Side-chain edits to a minibinder against the acetolactate synthase small subunit

Target, the acetolactate synthase small subunit from Gammaproteobacteria (possibly a single domain of it): MRRILSILLENESGALSRVIGLFSQRGYNIETITLAPTEDPTLSKMTIQTIGDEKNIEQIEKQLHKLIDVLRVVQIDQFSHIEREIMLVKVQINTSSKRDDIKHTTEVFRGQIVDMTSTTYILQLSGTTKKLNSFLKVIRKISDIIEISRSGIVGISRG

Starting binder, 63 residues: GKRVRLEIQEYGGLMLQASVYDEDDERLAALSVIFPPDRADEMRRDAREGARALKALVLRRLQ

In silico complex, binder last:
Amino acid sequence: MRRILSILLENESGALSRVIGLFSQRGYNIETITLAPTEDPTLSKMTIQTIGDEKNIEQIEKQLHKLIDVLRVVQIDQFSHIEREIMLVKVQINTSSKRDDIKHTTEVFRGQIVDMTSTTYILQLSGTTKKLNSFLKVIRKISDIIEISRSGIVGISRG
Amino acid sequence: GKRVRLEIQEYGGLMLQASVYDEDDERLAALSVIFPPDRADEMRRDAREGARALKALVLRRLQ
């Protein structure tokens, strides 16, 4: 079962490692983790995408609240929410046919070509992890991928 | 045993991105940290330690 946790925490040395250590000690999974400062320079928001059963996720939330740096924990996937991940993909362009296929695929997924040379394209896509993974599956059938850079997800509740 | 690869990319004093891949280049986990400007050196060290901890967490899961 997939969960998304939004965590407000103080910008203290070692806070990121303490959160990851908690997951590791308890055998919890982390698929993505993002951390960025808020408008308050002393506070950051962390988004964790994890997989676990309901009991595990309840334990994770309880343990996170015990960390001294953690001010707030919300399971945003339990509510109406928005989630996004950004991805940049560099692909090899060997033929004009591959170029056309890459362009059409990128357009269908509503992505953007953000850089072009005679032999490479860099593609930008944002969306859910599932959308990005689906895009990569299609792109791999067309051309060689030289490099992928992905952010992990960020999420926010609606309302 | 199973093997994973940790890749870390840093963009000046602005952010660190890390990904853990399996042998087939499928992403198993990712970490992204944007640094507050006045604490970038501390946060960069924490982010690098966090990336290594993430790799260790993934390896434990694959056992």

The site centered on the target strand from Glu31 to Leu35, which paired backbone to backbone with the binder's third strand. On one side, the binder's helix lay against the target's Gly14 to Ser24 stretch and Ile30. On the other, binder side chains reached the target's Glu85 and the segment around Ser149.

Nothing was tested at the bench, so all structures and binding effects here are computed predictions. Each design was made from, and compared with, the best one so far, called the baseline.

1. Changing arginine 60 to serine was predicted to be harmless. Arg60, on the binder's helix, had hydrogen bonded to the target's Ser24, including its backbone, while the much shorter serine made no lasting contact. Those bonds apparently added little, perhaps because water can replace them. With no gain, the baseline stayed.

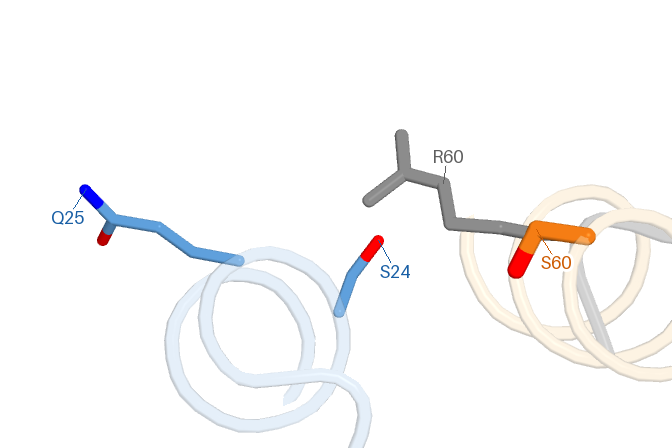
Arginine 60 to serine near the target's Ser24 and Gln25, with the old side chain gray, the new one orange and target residues blue. Only one of the repeated predictions is pictured each time, with dashes for its possible hydrogen bonds; the text counts only contacts that most of the models share.

2. Glutamine 17 to glutamate, together with glutamate 49 to aspartate, was predicted to be tolerated. On the binder's second strand, Glu17 preserved the hydrogen bond to the target's Ser149, as a similarly shaped acceptor could be expected to. On the helix, either acid at position 49 only grazed the target's Ser17. Neither edit was kept.

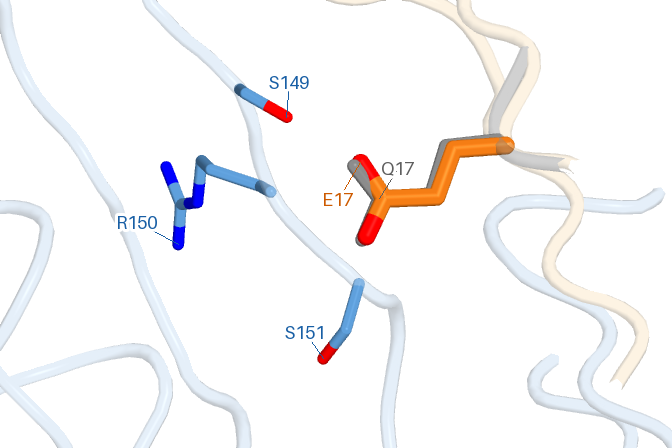
Glutamine 17 to glutamate beside the target's Ser149, Arg150 and Ser151.

3. Leucine 54 to tyrosine gave a far poorer predicted binder and was dropped. Leu54, on the helix, had rested against the target's Ile30. Tyrosine touched both Ile30 and Ile33, but the binder's Ala53 lost contact with the target's Ile20. A large ring with a polar tip probably fitted badly among these aliphatic side chains and shifted the helix.

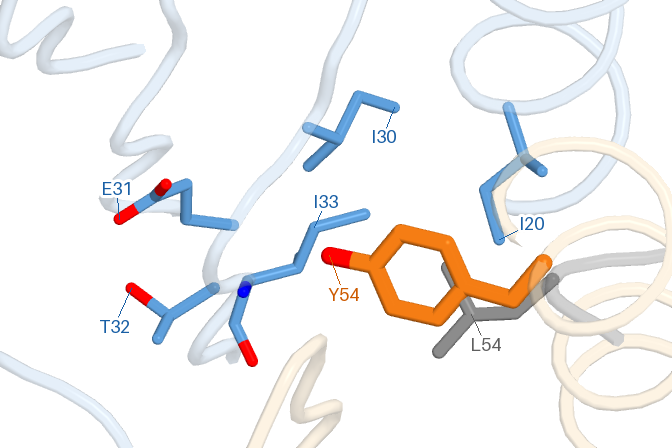
Leucine 54 to tyrosine among the target's Ile20, Ile30 and Ile33.

4. Glycine 50 to tryptophan was predicted to be harmful. Gly50, also on the helix, had sat just within reach of the target's Leu16, Ser17 and Ile20. Tryptophan pressed against Leu16 and Ile20 and hydrogen bonded to Ser17. However, the binder's Asp46 lost its bond to the target's Gly14 backbone, and binder Ala53 again left target Ile20. The ring may have acted as a wedge where glycine allowed a close approach. Glycine stayed.

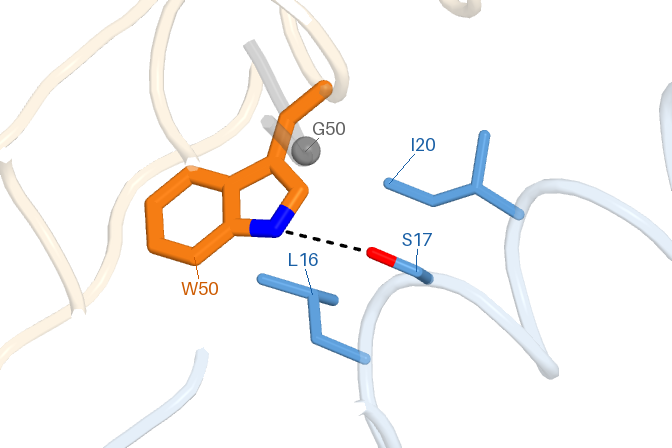
Glycine 50 to tryptophan facing the target's Leu16, Ser17 and Ile20.

5. The calculation disfavored aspartate 46 to leucine, so it was discarded. The binder's Asp46 had hydrogen bonded to the backbone of the target's Gly14, just before a target helix begins. Leucine only brushed the target's Glu12, Gly14 and Leu16. The start of a helix exposes backbone NH groups that suit a carboxylate, and a hydrocarbon side chain cannot satisfy them, which likely explains the loss.

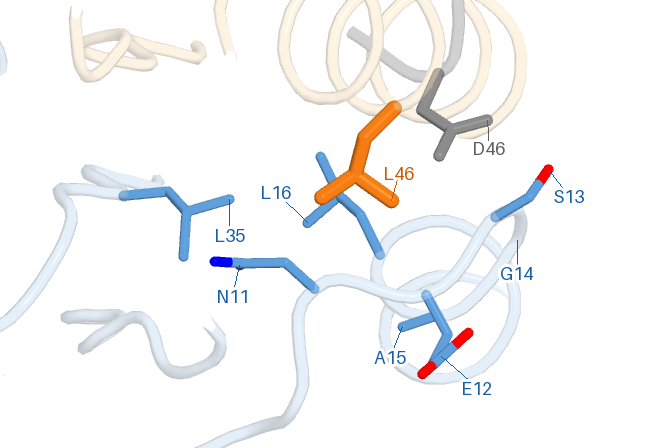
Aspartate 46 to leucine beside the target's Asn11 to Leu16 stretch and Leu35.

6. Alanine 30 to valine, combined with proline 36 to isoleucine, gave a better predicted binder. Val30 retained the strand's backbone bonds to the target's Glu31 and Ile33 and added side-chain contact with the target's Thr32 and Ser151. In the following loop, Ile36 touched the target's Pro37, as proline had, and also reached Asn11. Valine suits strands, and both edits covered more surface, but their contributions could not be separated. Both entered the baseline.

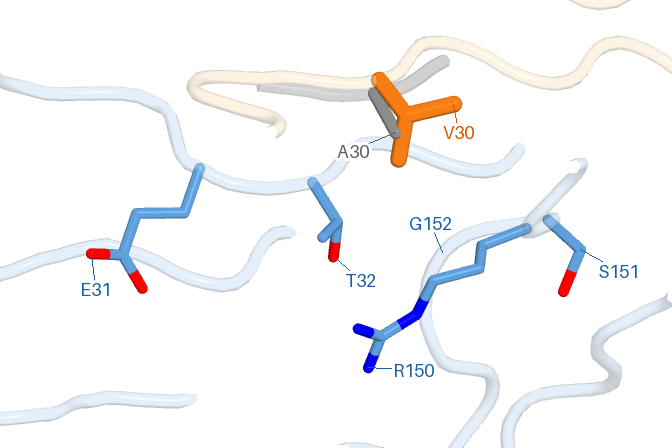
Alanine 30 to valine near the target's Glu31, Thr32 and Ser151.

7. Leucine 57 to isoleucine was predicted to be advantageous and was carried forward. Both residues lay against the target's Phe23, Ser24 and Ile30, and isoleucine also reached Asn29. Elsewhere, the binder's Leu31 met the target's Ile20, and the binder's Asp46 gained a hydrogen bond to the target's Ser17 backbone. Moving the branch point without changing size may have seated the whole helix more snugly.

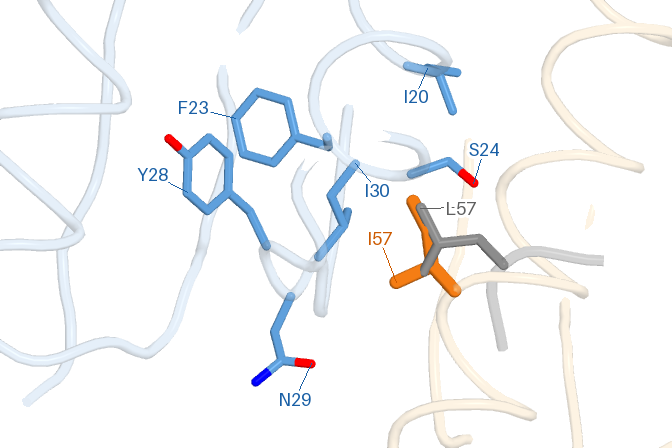
Leucine 57 to isoleucine near the target's Phe23, Ser24, Asn29 and Ile30.

8. Leucine 31 to alanine was predicted to be damaging. From the binder's pairing strand, Leu31 had nestled among the target's Leu16, Ile20 and Ile33, whereas alanine managed only a faint touch on Ile33. The trimming probably left a gap in this hydrophobic cluster, and leucine was retained.

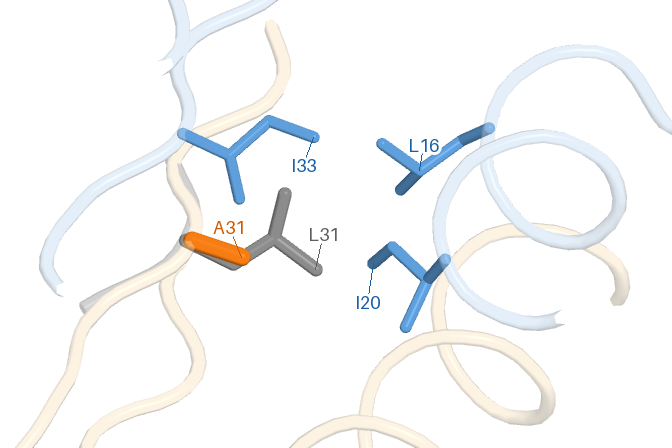
Leucine 31 to alanine facing the target's Leu16, Ile20 and Ile33.

9. Serine 32 to threonine left predicted binding about the same. Either residue paired with the backbone of the target's Ile33 and Leu35 and hydrogen bonded to the backbone of its Ser151. Threonine preserved the hydroxyl, and its extra methyl found no new partner. The baseline was unchanged.

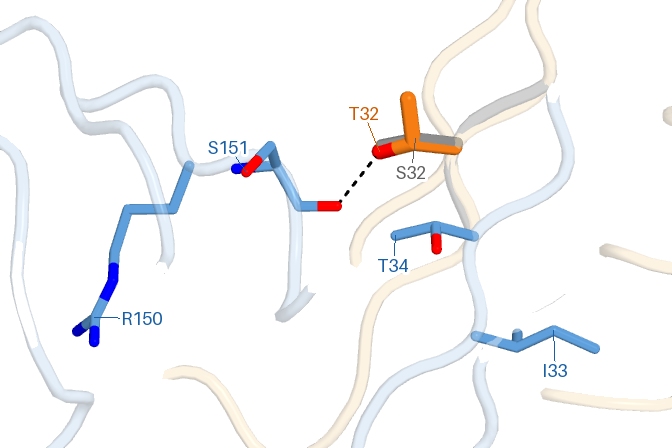
Serine 32 to threonine near the target's Ile33, Thr34, Arg150 and Ser151.

10. Isoleucine 36 to aspartate plus aspartate 46 to glutamate was disfavored by the calculation. Asp36 exchanged contact with the target's Asn11 and Pro37 for a hydrogen bond to Asn11. Glu46 reproduced aspartate's bonds to the target backbone from Gly14 to Ser17, although the binder's Glu49 slipped off the target's Ser17. A poorly placed charge at 36 or the longer side chain at 46 could have been responsible. Both were dropped.

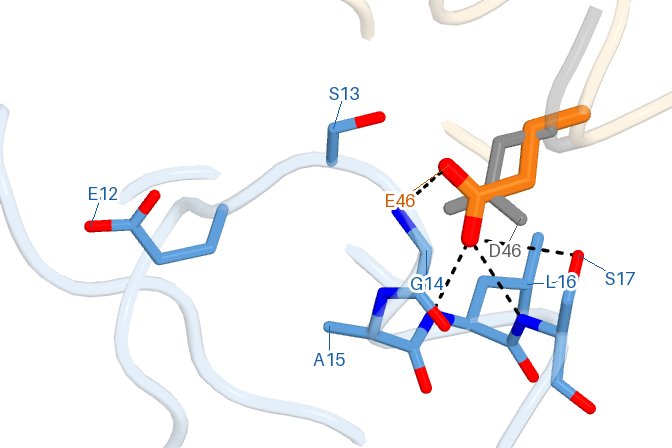
Aspartate 46 to glutamate alongside the target's Glu12 to Ser17 stretch.

11. Isoleucine 36 to glycine was predicted to be tolerated. The loop gave up its contact at this position with the target's Asn11 and nearly all of that with Pro37, while the binder's Arg39 gained a salt bridge to the target's Glu12. Either the isoleucine contacts were worth little or the salt bridge compensated. Ile36 stayed in the baseline.

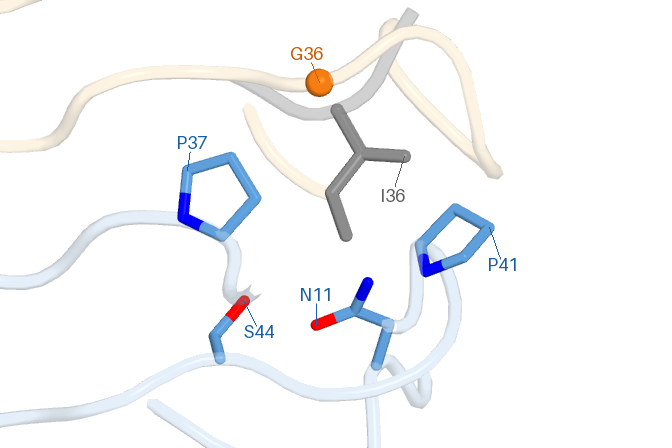
Isoleucine 36 to glycine near the target's Asn11, Pro37, Pro41 and Ser44.

12. Glutamate 42 to aspartate was predicted to be harmless. Glu42, early in the binder's helix, had skimmed the target's Glu12 and Ser13. Aspartate settled against Ser13 and hydrogen bonded to it, but a bond at this edge may be little better than one to water. The edit was not adopted.

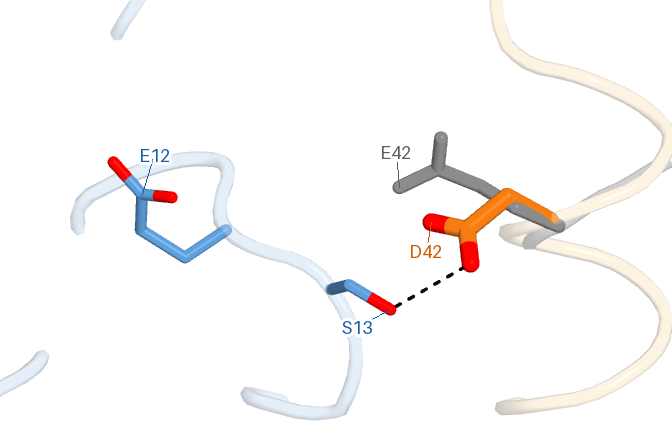
Glutamate 42 to aspartate beside the target's Glu12 and Ser13.

13. Serine 32 to threonine, now with isoleucine 36 to valine, made no real difference to the prediction. Thr32 again made the same bonds as serine, and Val36 still touched the target's Asn11 and Pro37. Both conservative edits preserved the local chemistry, and neither was kept.

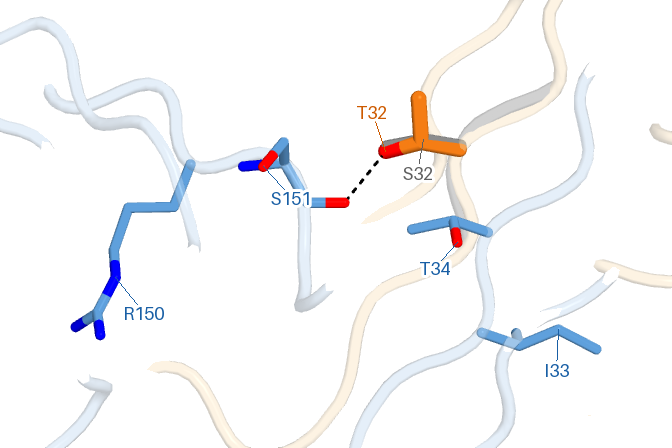
Serine 32 to threonine, from the paired edit, near the target's Ile33, Thr34 and Ser151.

14. Arginine 61 to tyrosine was predicted to be helpful and joined the baseline. Near the end of the binder's helix, Arg61 had leaned on the target's Asn29, and tyrosine covered Tyr28 as well. A flat, less flexible side chain plausibly suited this partly aromatic surface. The gain came even though some contacts faded, including binder Leu31 with target Ile20 and binder Ile57 with target Asn29.

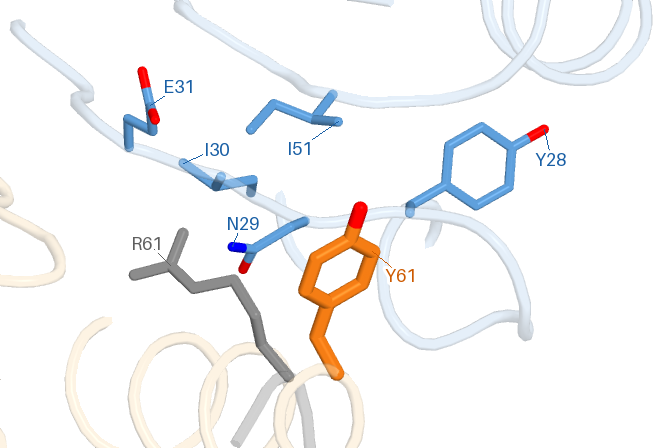
Arginine 61 to tyrosine near the target's Tyr28, Asn29 and Ile51.

15. Isoleucine 34 to glutamate was neutral in the calculation and was not carried forward. Both residues bonded backbone to backbone with the target's Leu35 and lay against its Ala36 and Pro37. At this end of the binder's strand, glutamate's methylene groups could presumably supply the contact while its charge stayed in water.

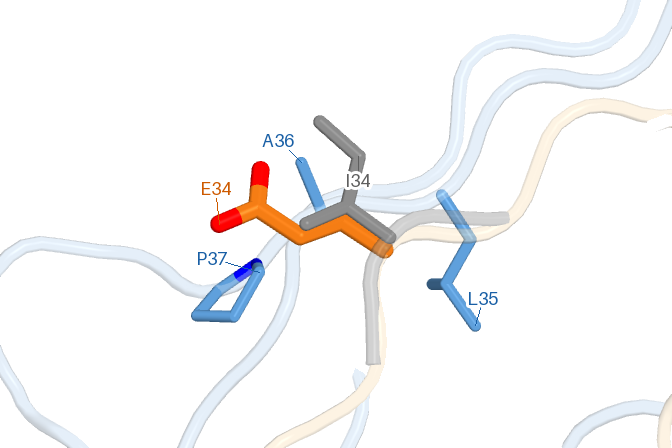
Isoleucine 34 to glutamate beside the target's Leu35, Ala36 and Pro37.

16. Glutamate 42 to histidine with alanine 47 to tryptophan was predicted to be severely damaging, and both were discarded. The original helix residues had made only glancing contact, Glu42 with the target's Ser13 and Ala47 with its Leu16. The edited binder could not be placed reliably on the target, so its contacts offered no explanation. Crowding by tryptophan was plausible, but neither edit was tried alone.

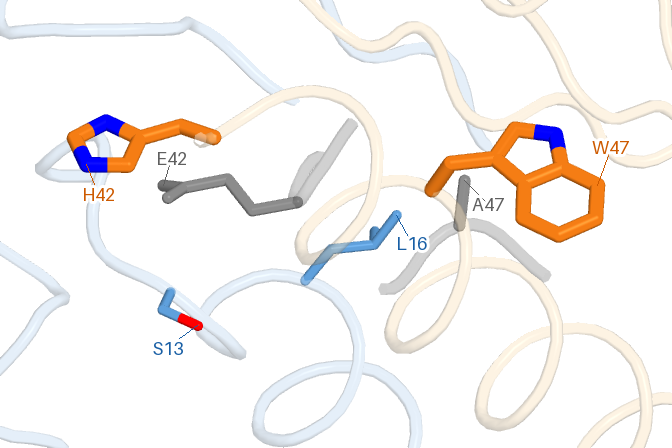
Glutamate 42 to histidine and alanine 47 to tryptophan, overlaid on the baseline's pose near the target's Ser13 and Leu16.

17. Glutamine 17 to alanine produced a much poorer predicted binder, so glutamine stayed. The binder's Gln17 had hydrogen bonded to the target's Ser149 and the backbone of Arg150, and alanine made no stable contact. Binder Tyr61 also lost the target's Tyr28. Given that glutamate was tolerated in design 2, this position seemed to need a polar side chain long enough to reach Ser149.

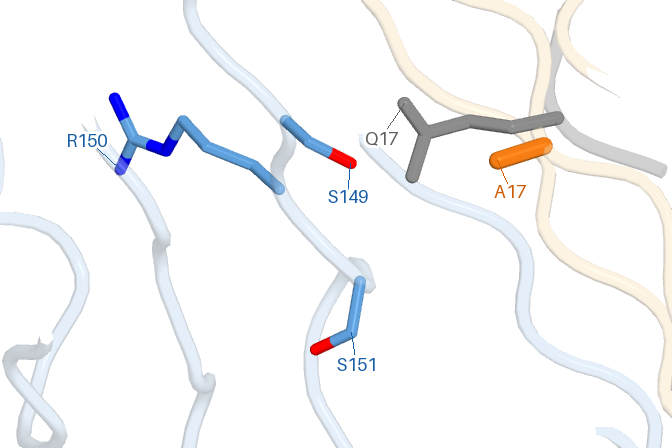
Glutamine 17 to alanine opposite the target's Ser149, Arg150 and Ser151.

The best overall was design 14, carrying alanine 30 to valine, proline 36 to isoleucine, leucine 57 to isoleucine and arginine 61 to tyrosine. It was a far better predicted binder than the start, with a confidently modelled interface.

Final sequence: GKRVRLEIQEYGGLMLQASVYDEDDERLAVLSVIFIPDRADEMRRDAREGARALKAIVLRYLQ

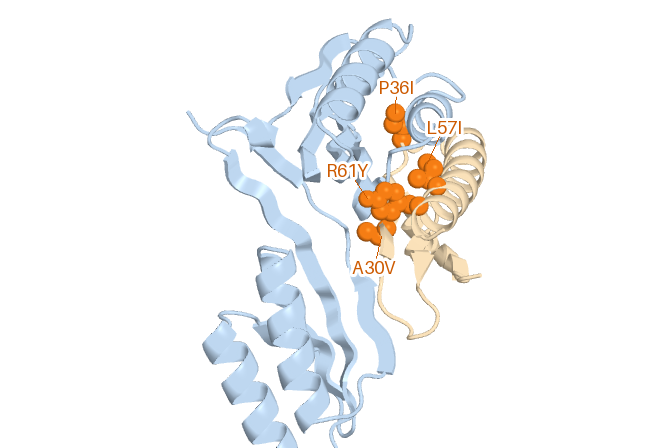
The final complex, with the target pale blue, the binder pale orange and side chains that differ from the start shown as orange spheres.

For this target, the predictions favored a binder strand paired with the target's Glu31 to Leu35, flanked by polar anchors. Binder Gln17 reached target Ser149, and binder Asp46 met the target backbone from Gly14 to Ser17. The hydrophobic patch was best served by medium aliphatic side chains at binder positions 31, 54 and 57, with tyrosine at 61 against the target's Tyr28. Binder Val30 and Ile36 helped as a pair, while positions 32, 34, 36, 42 and 60 each accepted a substitution with little effect. The predictions argued against alanine at 17 or 31, leucine at 46, and bulky rings at 50 or 54, even when those rings added contacts.